Sequence edits in a nanobody designed against TusB

The target is the protein TusB from Cronobacter sakazakii: MLYTLSRSPWQVDIHALLRLVRSGDDILLMQNGVVAALHDSRYVAVLLASPARVVALENDVEARGLVAQISSSIDTISYTEFVNLTVKHASQMAW

The starting nanobody, numbered sequentially along its chain, is: EVQLVESGGGLVKPGGSLRLSCAASGFTLSDYIMAWFRQAPGKEREFVSAIREDGFTNYARSVKGRFTISRDNAKNSLYLQMNSLRAEDTAVYYCAAIDDYGDLFRVGPQIYWGQGTLVTVSS

Backbone model:
């Protein structure tokens, strides 16, 4: 499953997401969801404890001026890589 | 008071093994997502492994197959068995208890950290 987080992390149920994700799933932080990837955010540790790979959309990070503030533990991906994630997974869910 | 106390760190040669322990007090360890993180000099803290309340385990790609997370609920303790150690595994290892429900005001999850235990892998 590909999970997309497009809203600020305090506006979504992170607990429920962590209970649903499995090994092989991807969590994509996009739009305002990239704030969850800030290096001093408590959300980084929580998301990285999940079995899913966590990535942030590079374009949305850049658009918000956050490049220098993204945790080095979370990869940023290009739009091309995002398209590849949508092909990799049979389904996706907006969280 | 919630406390996490790590032990078992030390100096080991490449290819060797170590077992880290984390004794929890002030809470029931099995009610939380428990995790190991590590921080190498000059780097930020990175995920190593986690075990969920239901027993599901997860590992960073760099340690999968070499490290094993486990817990002993009777001793309220978390463990990390580290085999086939490499120089790049040198770091301070932290035990973490993750409360992913957030607090009463929905300000997000809380994480309780131990003080860390140093693992040095060197010839």
């Amino acid at each position: 499953m590909l999970y997309t987080l497009s809203r600020s992390p305090w506006q979504v149920d992170i607990h429920a997401l962590l209970r649903l994700v499995r090994s092989g799933d991807d969590i994509l932080l996009m739009q305002n969801g990239v704030v969850a990837a800030l290096h001093d955010s408590r959300y980084v540790a929580v998301l990285l404890a999940s079995p899913a790979r966590v990535v942030a959309l590079e374009n949305d990070v850049e658009a918000r001026g956050l490049v220098a503030q993204i945790s080095s533990s979370i990869d940023t991906i290009s739009y091309t890589e995002f398209v590849n994630l949508t092909v990799k997974h049979a389904s996706q869910m907006a969280w | 008071e919630v406390q996490l106390v790590e032990s078992g760190g030390g100096l080991v040669k490449p290819g060797g093994s170590l077992r880290l322990s984390c004794a929890a007090s002030g809470f029931t360890l099995s009610d939380y997502i428990m995790a190991w993180f590590r921080q190498a000099p000059g780097k930020e803290r990175e995920f190593v492994s986690a075990i969920r309340e239901d027993g599901f385990t997860n590992y960073a790609r760099s340690v999968k197959g070499r490290f094993t997370i486990s817990r002993d609920n009777a001793k309220n303790s978390l463990y990390l068995q580290m085999n086939s150690l490499r120089a790049e595994d040198t770091a301070v290892y932290y035990c973490a208890a993750i409360d992913d429900y957030g607090d009463l005001f929905r300000v997000g999850p809380q994480i309780y950290w131990g003080q860390g235990t140093l693992v040095t892998v060197s010839s």

All structures, and all judgments of whether an edit strengthens, weakens or maintains binding, are computed rather than measured.

The first mutant combines N58K in CDR2 with G102P and V107T in CDR3. N58 hydrogen-bonds to the backbone of target S50 and rests against P51, G102 has no stable contact, and V107 grazes target R42 and Y43. Predicted binding is far stronger. K58 bonds to the backbone of target L48, S50 and A52, and P102 lies against target H15, which loses its packing with binder D100 and Y101. Lysine plausibly suits the carbonyls exposed at the end of a target helix, although no edit is isolated. This mutant becomes the parent sequence, the design on which further edits are made and judged.

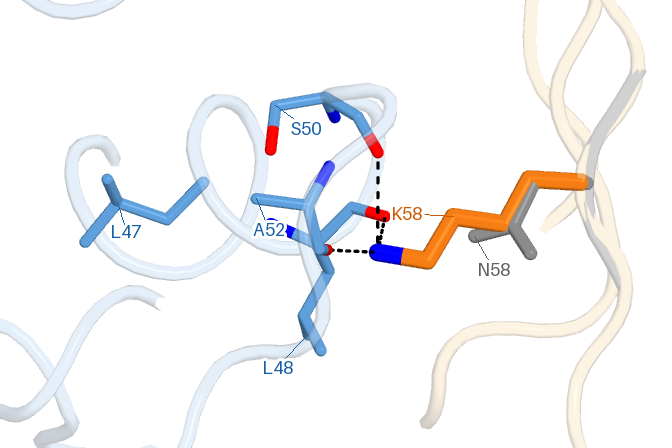
N58K is shown with the old side chain in gray, overlaid on the new pose, the new one in orange, and target L47, L48, S50 and A52 in blue. Only one of the repeated predictions is pictured each time, with dashes for its possible hydrogen bonds; the text goes by what most predictions agree on, which may be fewer bonds.

R106S replaces a CDR3 arginine that has no lasting contact with the target. The mutant scores level with the parent sequence and is not retained. Serine also makes no stable contact, suggesting that this side chain contributes little.

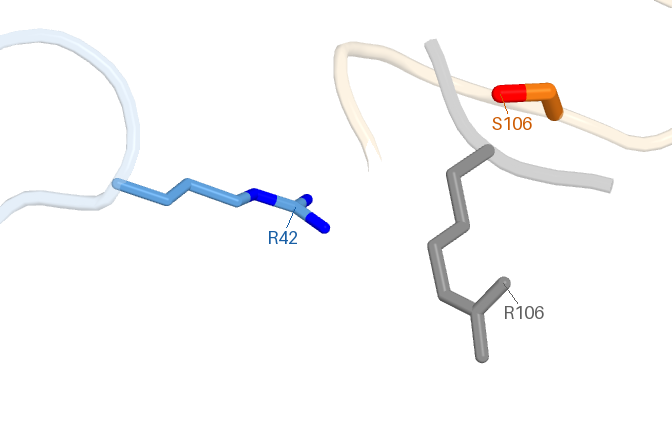
R106S is shown with target R42.

K58N and P102G restore two starting residues, accompanied by D100T. K58 holds the target backbone at L48, S50 and A52, the D100 backbone bonds to target H15, and P102 touches that histidine. The calculation strongly disfavors the combination and finds no reliable pose. Loss of the lysine's bonds is a possible cause, but cannot be separated from the CDR3 edits.

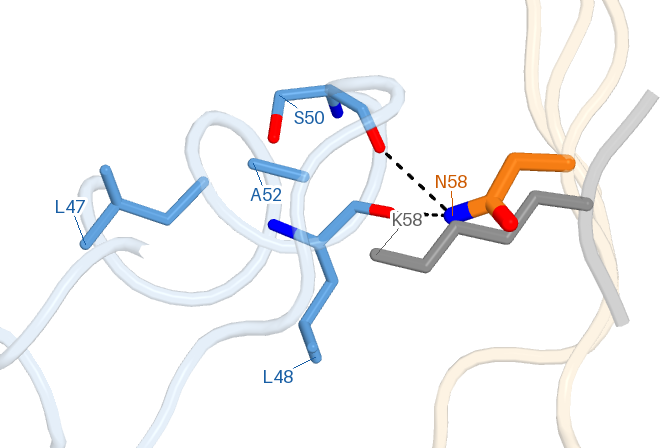
K58N is shown beside target L47, L48, S50 and A52.

The next mutant carries A50M, R106H and G108R. In the parent sequence, A50 of CDR2 sits against target A49, R106 has no steady partner, and G108 brushes target R42 and Y43. The mutant scores far below the parent sequence and cannot be placed with confidence. Methionine may crowd the close fit between alanines, or the new arginine may repel target R42.

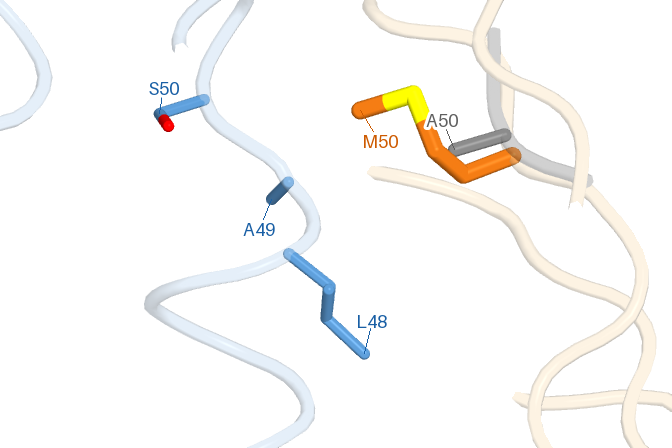
A50M is shown with target L48, A49 and S50.

R52Q alters a CDR2 residue that bonds to the backbone of target A49 and leans on P51. Predicted binding is essentially unchanged, and the parent sequence stays. Glutamine preserves both interactions, so the positive charge appears dispensable when a neutral side chain can supply the hydrogen bond.

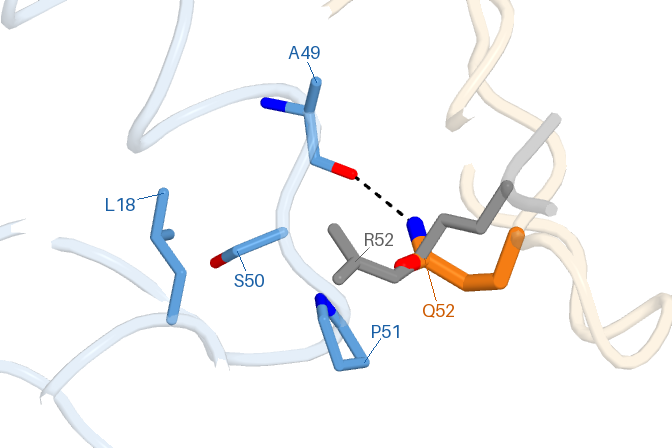
R52Q is shown among target L18, A49, S50 and P51.

F56S is then combined with K58N, D100T and P102G. F56 in CDR2 contacts target S23 and P51, K58 bonds to the target backbone around S50, and D100 and P102 engage target H15. These edits are predicted to diminish binding. S56 loses contact, N58 keeps only the bond to target L48, and G102 hardly reaches target H15, while T100 preserves the backbone bond. The shorter side chains probably leave CDR2 less well anchored, though the contacts do not explain why the penalty is milder than it is without F56S.

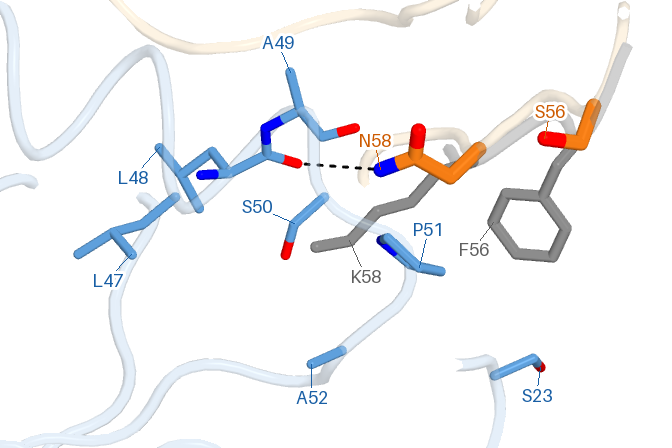
K58N and F56S are shown with target S23 and L47 through A52.

F56M, D100Y and P102T change the phenylalanine lying on target S23 and P51 and two CDR3 residues that meet target H15. Predicted binding is weaker. M56 retains only P51, and T102 has no stable contact. Y100 exchanges the H15 bond for packing against target L18 and V46 and a bond to the V46 backbone. The tyrosine's new interactions apparently do not offset what the mutant gives up.

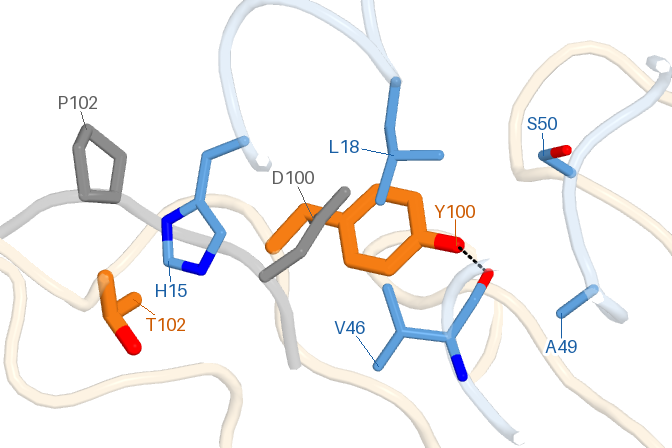
D100Y and P102T are shown with target H15, L18, V46, A49 and S50.

Another mutant makes four CDR3 edits: D100V, P102H, P109W and I111D. D100 and P102 contact target H15, I111 touches target R42, and P109 nestles against target R42, Y43 and V46, with its backbone bonded to R42. The calculation probably disfavors this set. V100 meets target H15 and V46, H102 and W109 reach target W10, and D111 forms a salt bridge with target R42. However, the pose shifts, and framework E44 and F47 lose their hydrogen bonds to target S72 and S73, which may outweigh the gains.

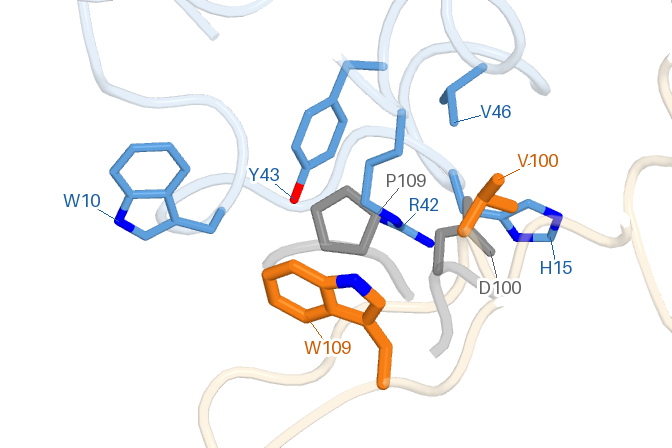
P109W and D100V are shown with target W10, H15, R42, Y43 and V46, the old binder overlaid on the new pose.

K58N is next joined by D99E and L104I. Of the three original residues, only K58 engages the target steadily, at L48, S50 and A52. Predicted binding is far weaker, and no dependable pose emerges. Because the two CDR3 edits are conservative and affect no stable contact, removal of the lysine is the likeliest cause, though an effect on loop shape is not excluded.

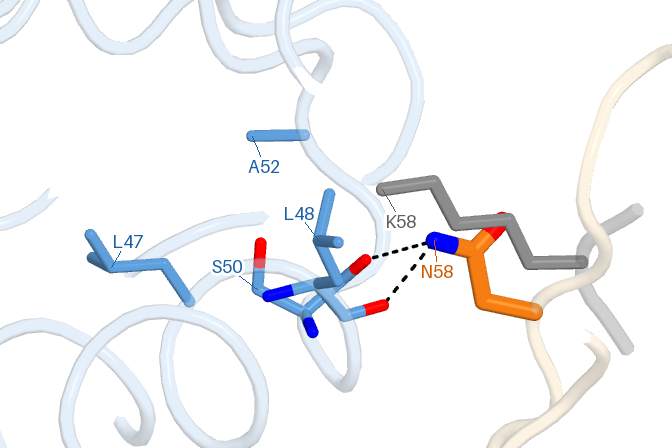
K58N is shown against target L47, L48, S50 and A52.

F56S, D100T and I111V affect residues that contact target S23 and P51, target H15, and target R42, respectively. This mutant scores below the parent sequence. T100 and V111 maintain their predecessors' contacts, whereas S56 has no steady partner, and binder P109 stops packing against target R42. Losing the hydrophobic side chain at position 56 is a reasonable but unisolated explanation.

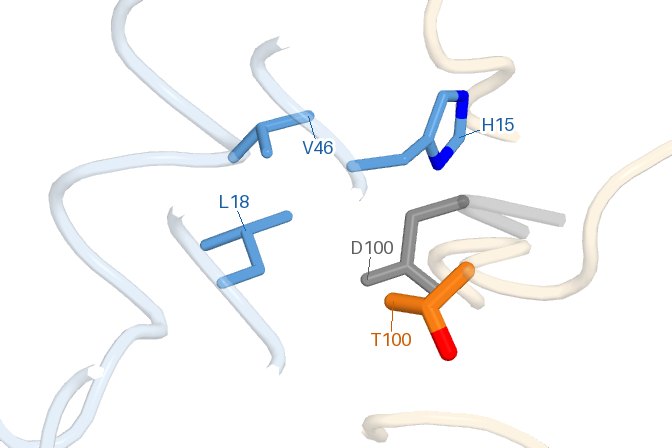
D100T is shown near target H15, L18 and V46.

P109L alone replaces the CDR3 proline seated against target R42, Y43 and V46. The edit is disfavored by the calculation. Leucine keeps these contacts and adds target H15, but the pose moves and binder D100 loses its backbone bond to H15. The compact, rigid proline probably sets a loop shape that the larger, more flexible leucine does not hold.

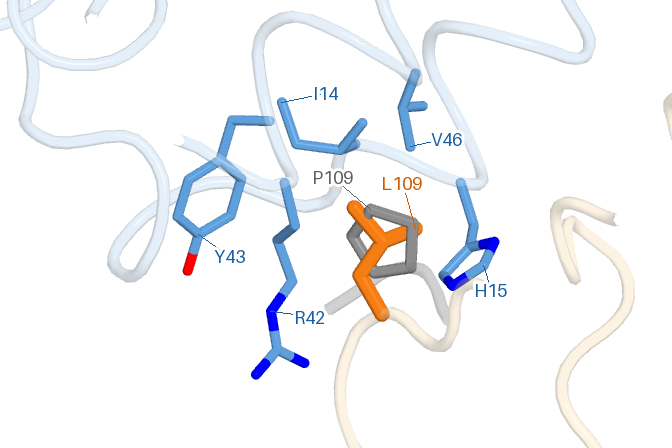
P109L is shown among target I14, H15, R42, Y43 and V46.

R52Q returns together with G108H, Q110E and I111V. R52 contacts target A49 and P51, G108 skims target R42 and Y43, and R42 is also touched lightly by Q110 and more fully by I111. The mutant scores slightly above the parent sequence and replaces it, carrying all four edits forward. Q52 keeps the arginine's contacts, while H108 packs against target W10 and Y43 and bonds through its backbone to H15. E110 and V111 make little contact. An uncharged side chain filling the space beside Y43 may help, but the gain belongs to the set.

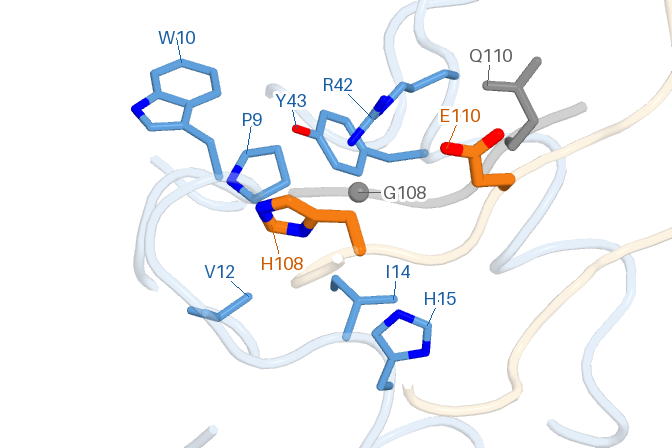
G108H and Q110E are shown with target residues including W10, H15, R42 and Y43.

K58N, F105N and H108D are introduced into this new parent sequence. K58 bonds to the backbone of target L48, S50 and A52, F105 has no stable contact, and H108 engages target W10, H15 and Y43. The edits are predicted to diminish binding sharply, leaving no trustworthy pose. Disturbing the CDR2 and CDR3 contacts at once may be responsible.

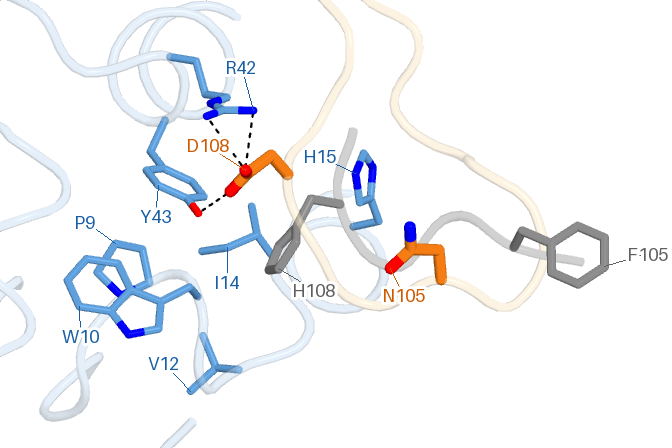
H108D and F105N are shown with target residues including W10, H15, R42 and Y43.

A35I in CDR1 is combined with Q52M and T107N. A35 just reaches target A49, Q52 bonds to the A49 backbone and touches P51, and T107 grazes target H15. The mutant falls far below the parent sequence, and its placement is too uncertain to assign contacts. Methionine cannot donate glutamine's side-chain hydrogen bond, and isoleucine may be too bulky near A49; either could contribute.

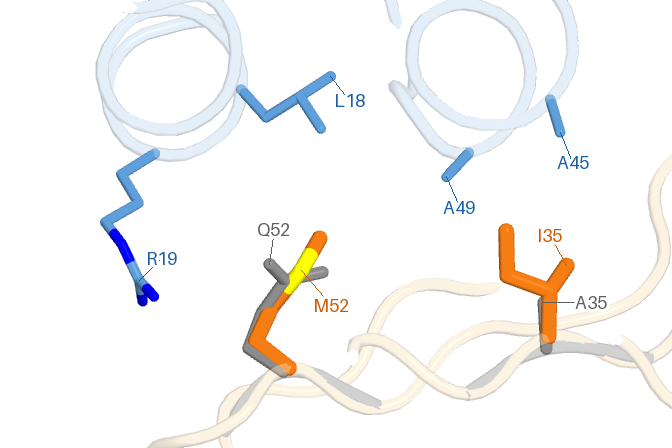
Q52M and A35I are shown with target L18, R19, A45 and A49, the old binder overlaid on the new pose.

R106S is tested again, now that R106 lightly touches target H15. The calculation shows no preference, and arginine is kept. Serine makes the same marginal contact, again implying that neither length nor charge matters much here.

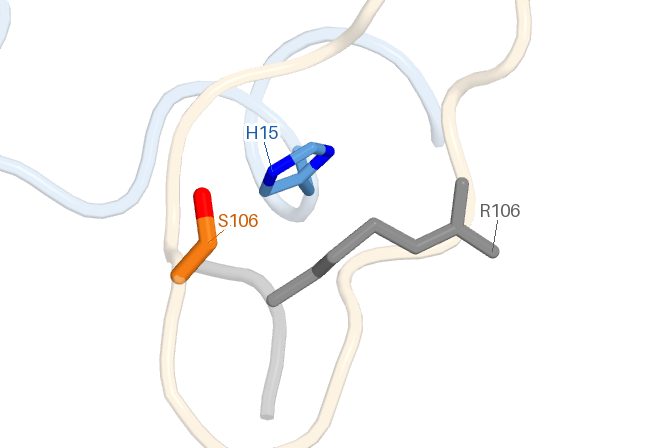
R106S is shown beside target H15.

L104P changes a CDR3 leucine with no persistent target contact. Predicted binding holds steady, and the edit is not adopted. Proline likewise finds no partner, while binder H108 trades its packing against target W10 and Y43 for a hydrogen bond to R42. The loop seems to accommodate the stiffer backbone at little net cost.

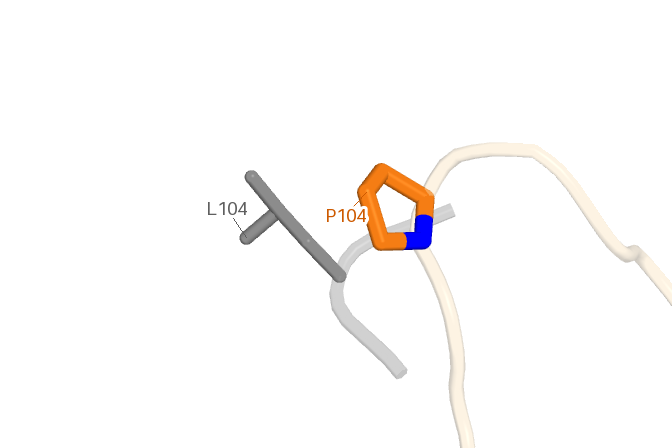
L104P is shown, with no target residue near enough to draw.

F56I, D99H and R106D replace the ring resting on target S23 and P51 and two residues at the fringe of target H15. The mutant scores about the same as the parent sequence, which is retained. I56 only brushes S23, H99 has no stable contact, and D106 remains marginal. An aromatic ring at position 56 therefore seems not to be essential in this background, although the contacts do not explain why the reduced packing is tolerated.

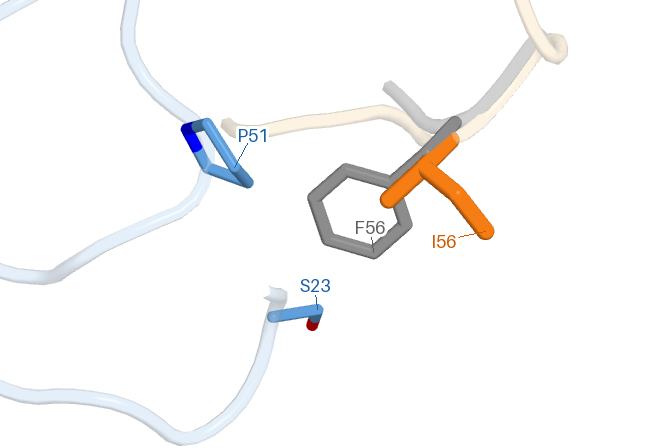
F56I is shown with target S23 and P51.

H108T substitutes a smaller residue for the histidine that lies against target W10 and Y43 and bonds through its backbone to H15. The edit is predicted to boost binding and enters the parent sequence. T108 packs against target R42 and Y43, and neighboring T107 gains backbone-to-backbone hydrogen bonds with target I14 and H15. The compact, branched threonine probably lets the loop settle closer to the target's main chain.

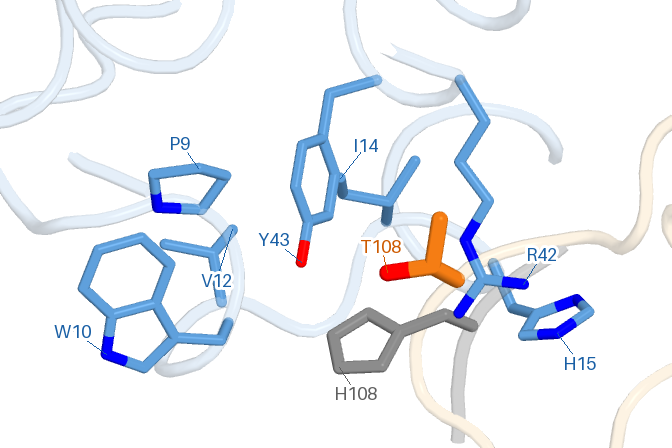
H108T is shown with target residues including W10, I14, H15, R42 and Y43.

R106H alters an arginine whose backbone now bonds to target H15. Predicted binding is comparable, so the parent sequence stands. H106 only skims H15, and binder T108 loses its packing against target R42, but neither loss appears costly. This agrees with the tolerance of serine and aspartate at position 106.

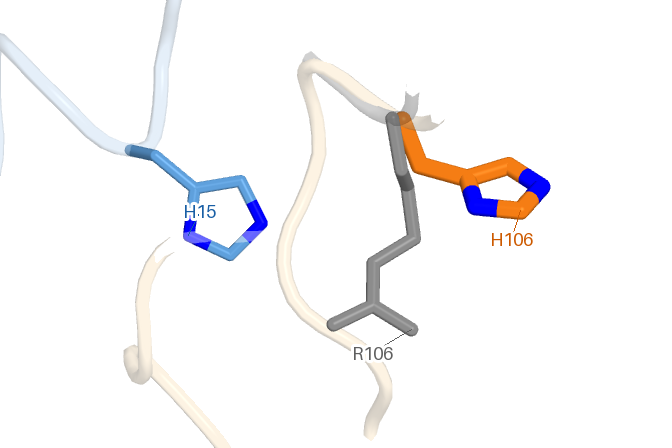
R106H is shown next to target H15.

The best design is thus the H108T mutant, which differs from the start by R52Q, N58K, G102P, V107T, G108T, Q110E and I111V. Its predicted binding is far stronger than that of the starting nanobody, and its interface is modelled with moderate confidence. Its sequence is: EVQLVESGGGLVKPGGSLRLSCAASGFTLSDYIMAWFRQAPGKEREFVSAIQEDGFTKYARSVKGRFTISRDNAKNSLYLQMNSLRAEDTAVYYCAAIDDYPDLFRTTPEVYWGQGTLVTVSS

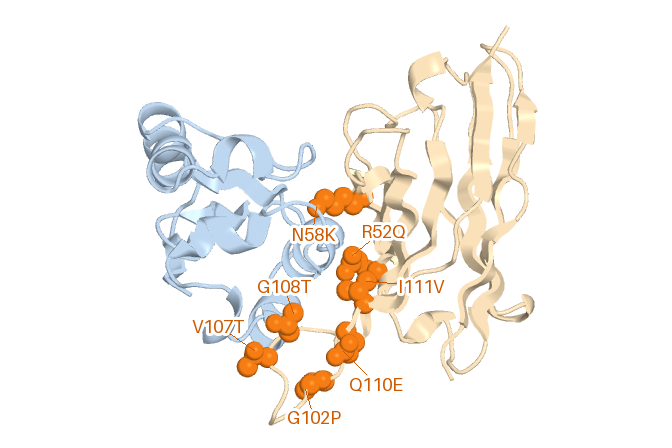
The final complex is shown with the target in pale blue, the binder in pale orange, and side chains that differ from the start as orange spheres.

Against TusB, the predictions favor a CDR2 that donates hydrogen bonds to the target backbone from L48 to A52. Lysine is the preferred residue at binder position 58: every mutant restoring asparagine scores lower, although each also carries other edits. Position 52 accepts glutamine or arginine. Position 56 does best with a hydrophobic residue, either phenylalanine against target S23 and P51 or, in one combination, isoleucine. Binder I33, A50 and I98 surround target A49. The unedited framework also takes part, with F37 and W113 against target A45, F47 against target L48, E44 bonded to target S72, and R61 paired with target D75.

In CDR3, the predictions favor compact residues that bring the backbone close to target I14 and H15. Single edits support threonine over histidine at binder position 108 and proline over leucine at 109. Binder D100, Y101, R106 and T107 all bond to target H15 through their backbones, and E110 forms a salt bridge with target R42 in the final model. Binder positions 104 and 106 tolerate change. The calculation disfavors enlarging position 109, as well as combinations that put bulk at 35 or 50, serine at 56, or a charged residue at 108. Extra contacts are not predicted to help when they come with a shifted pose and lost hydrogen bonds.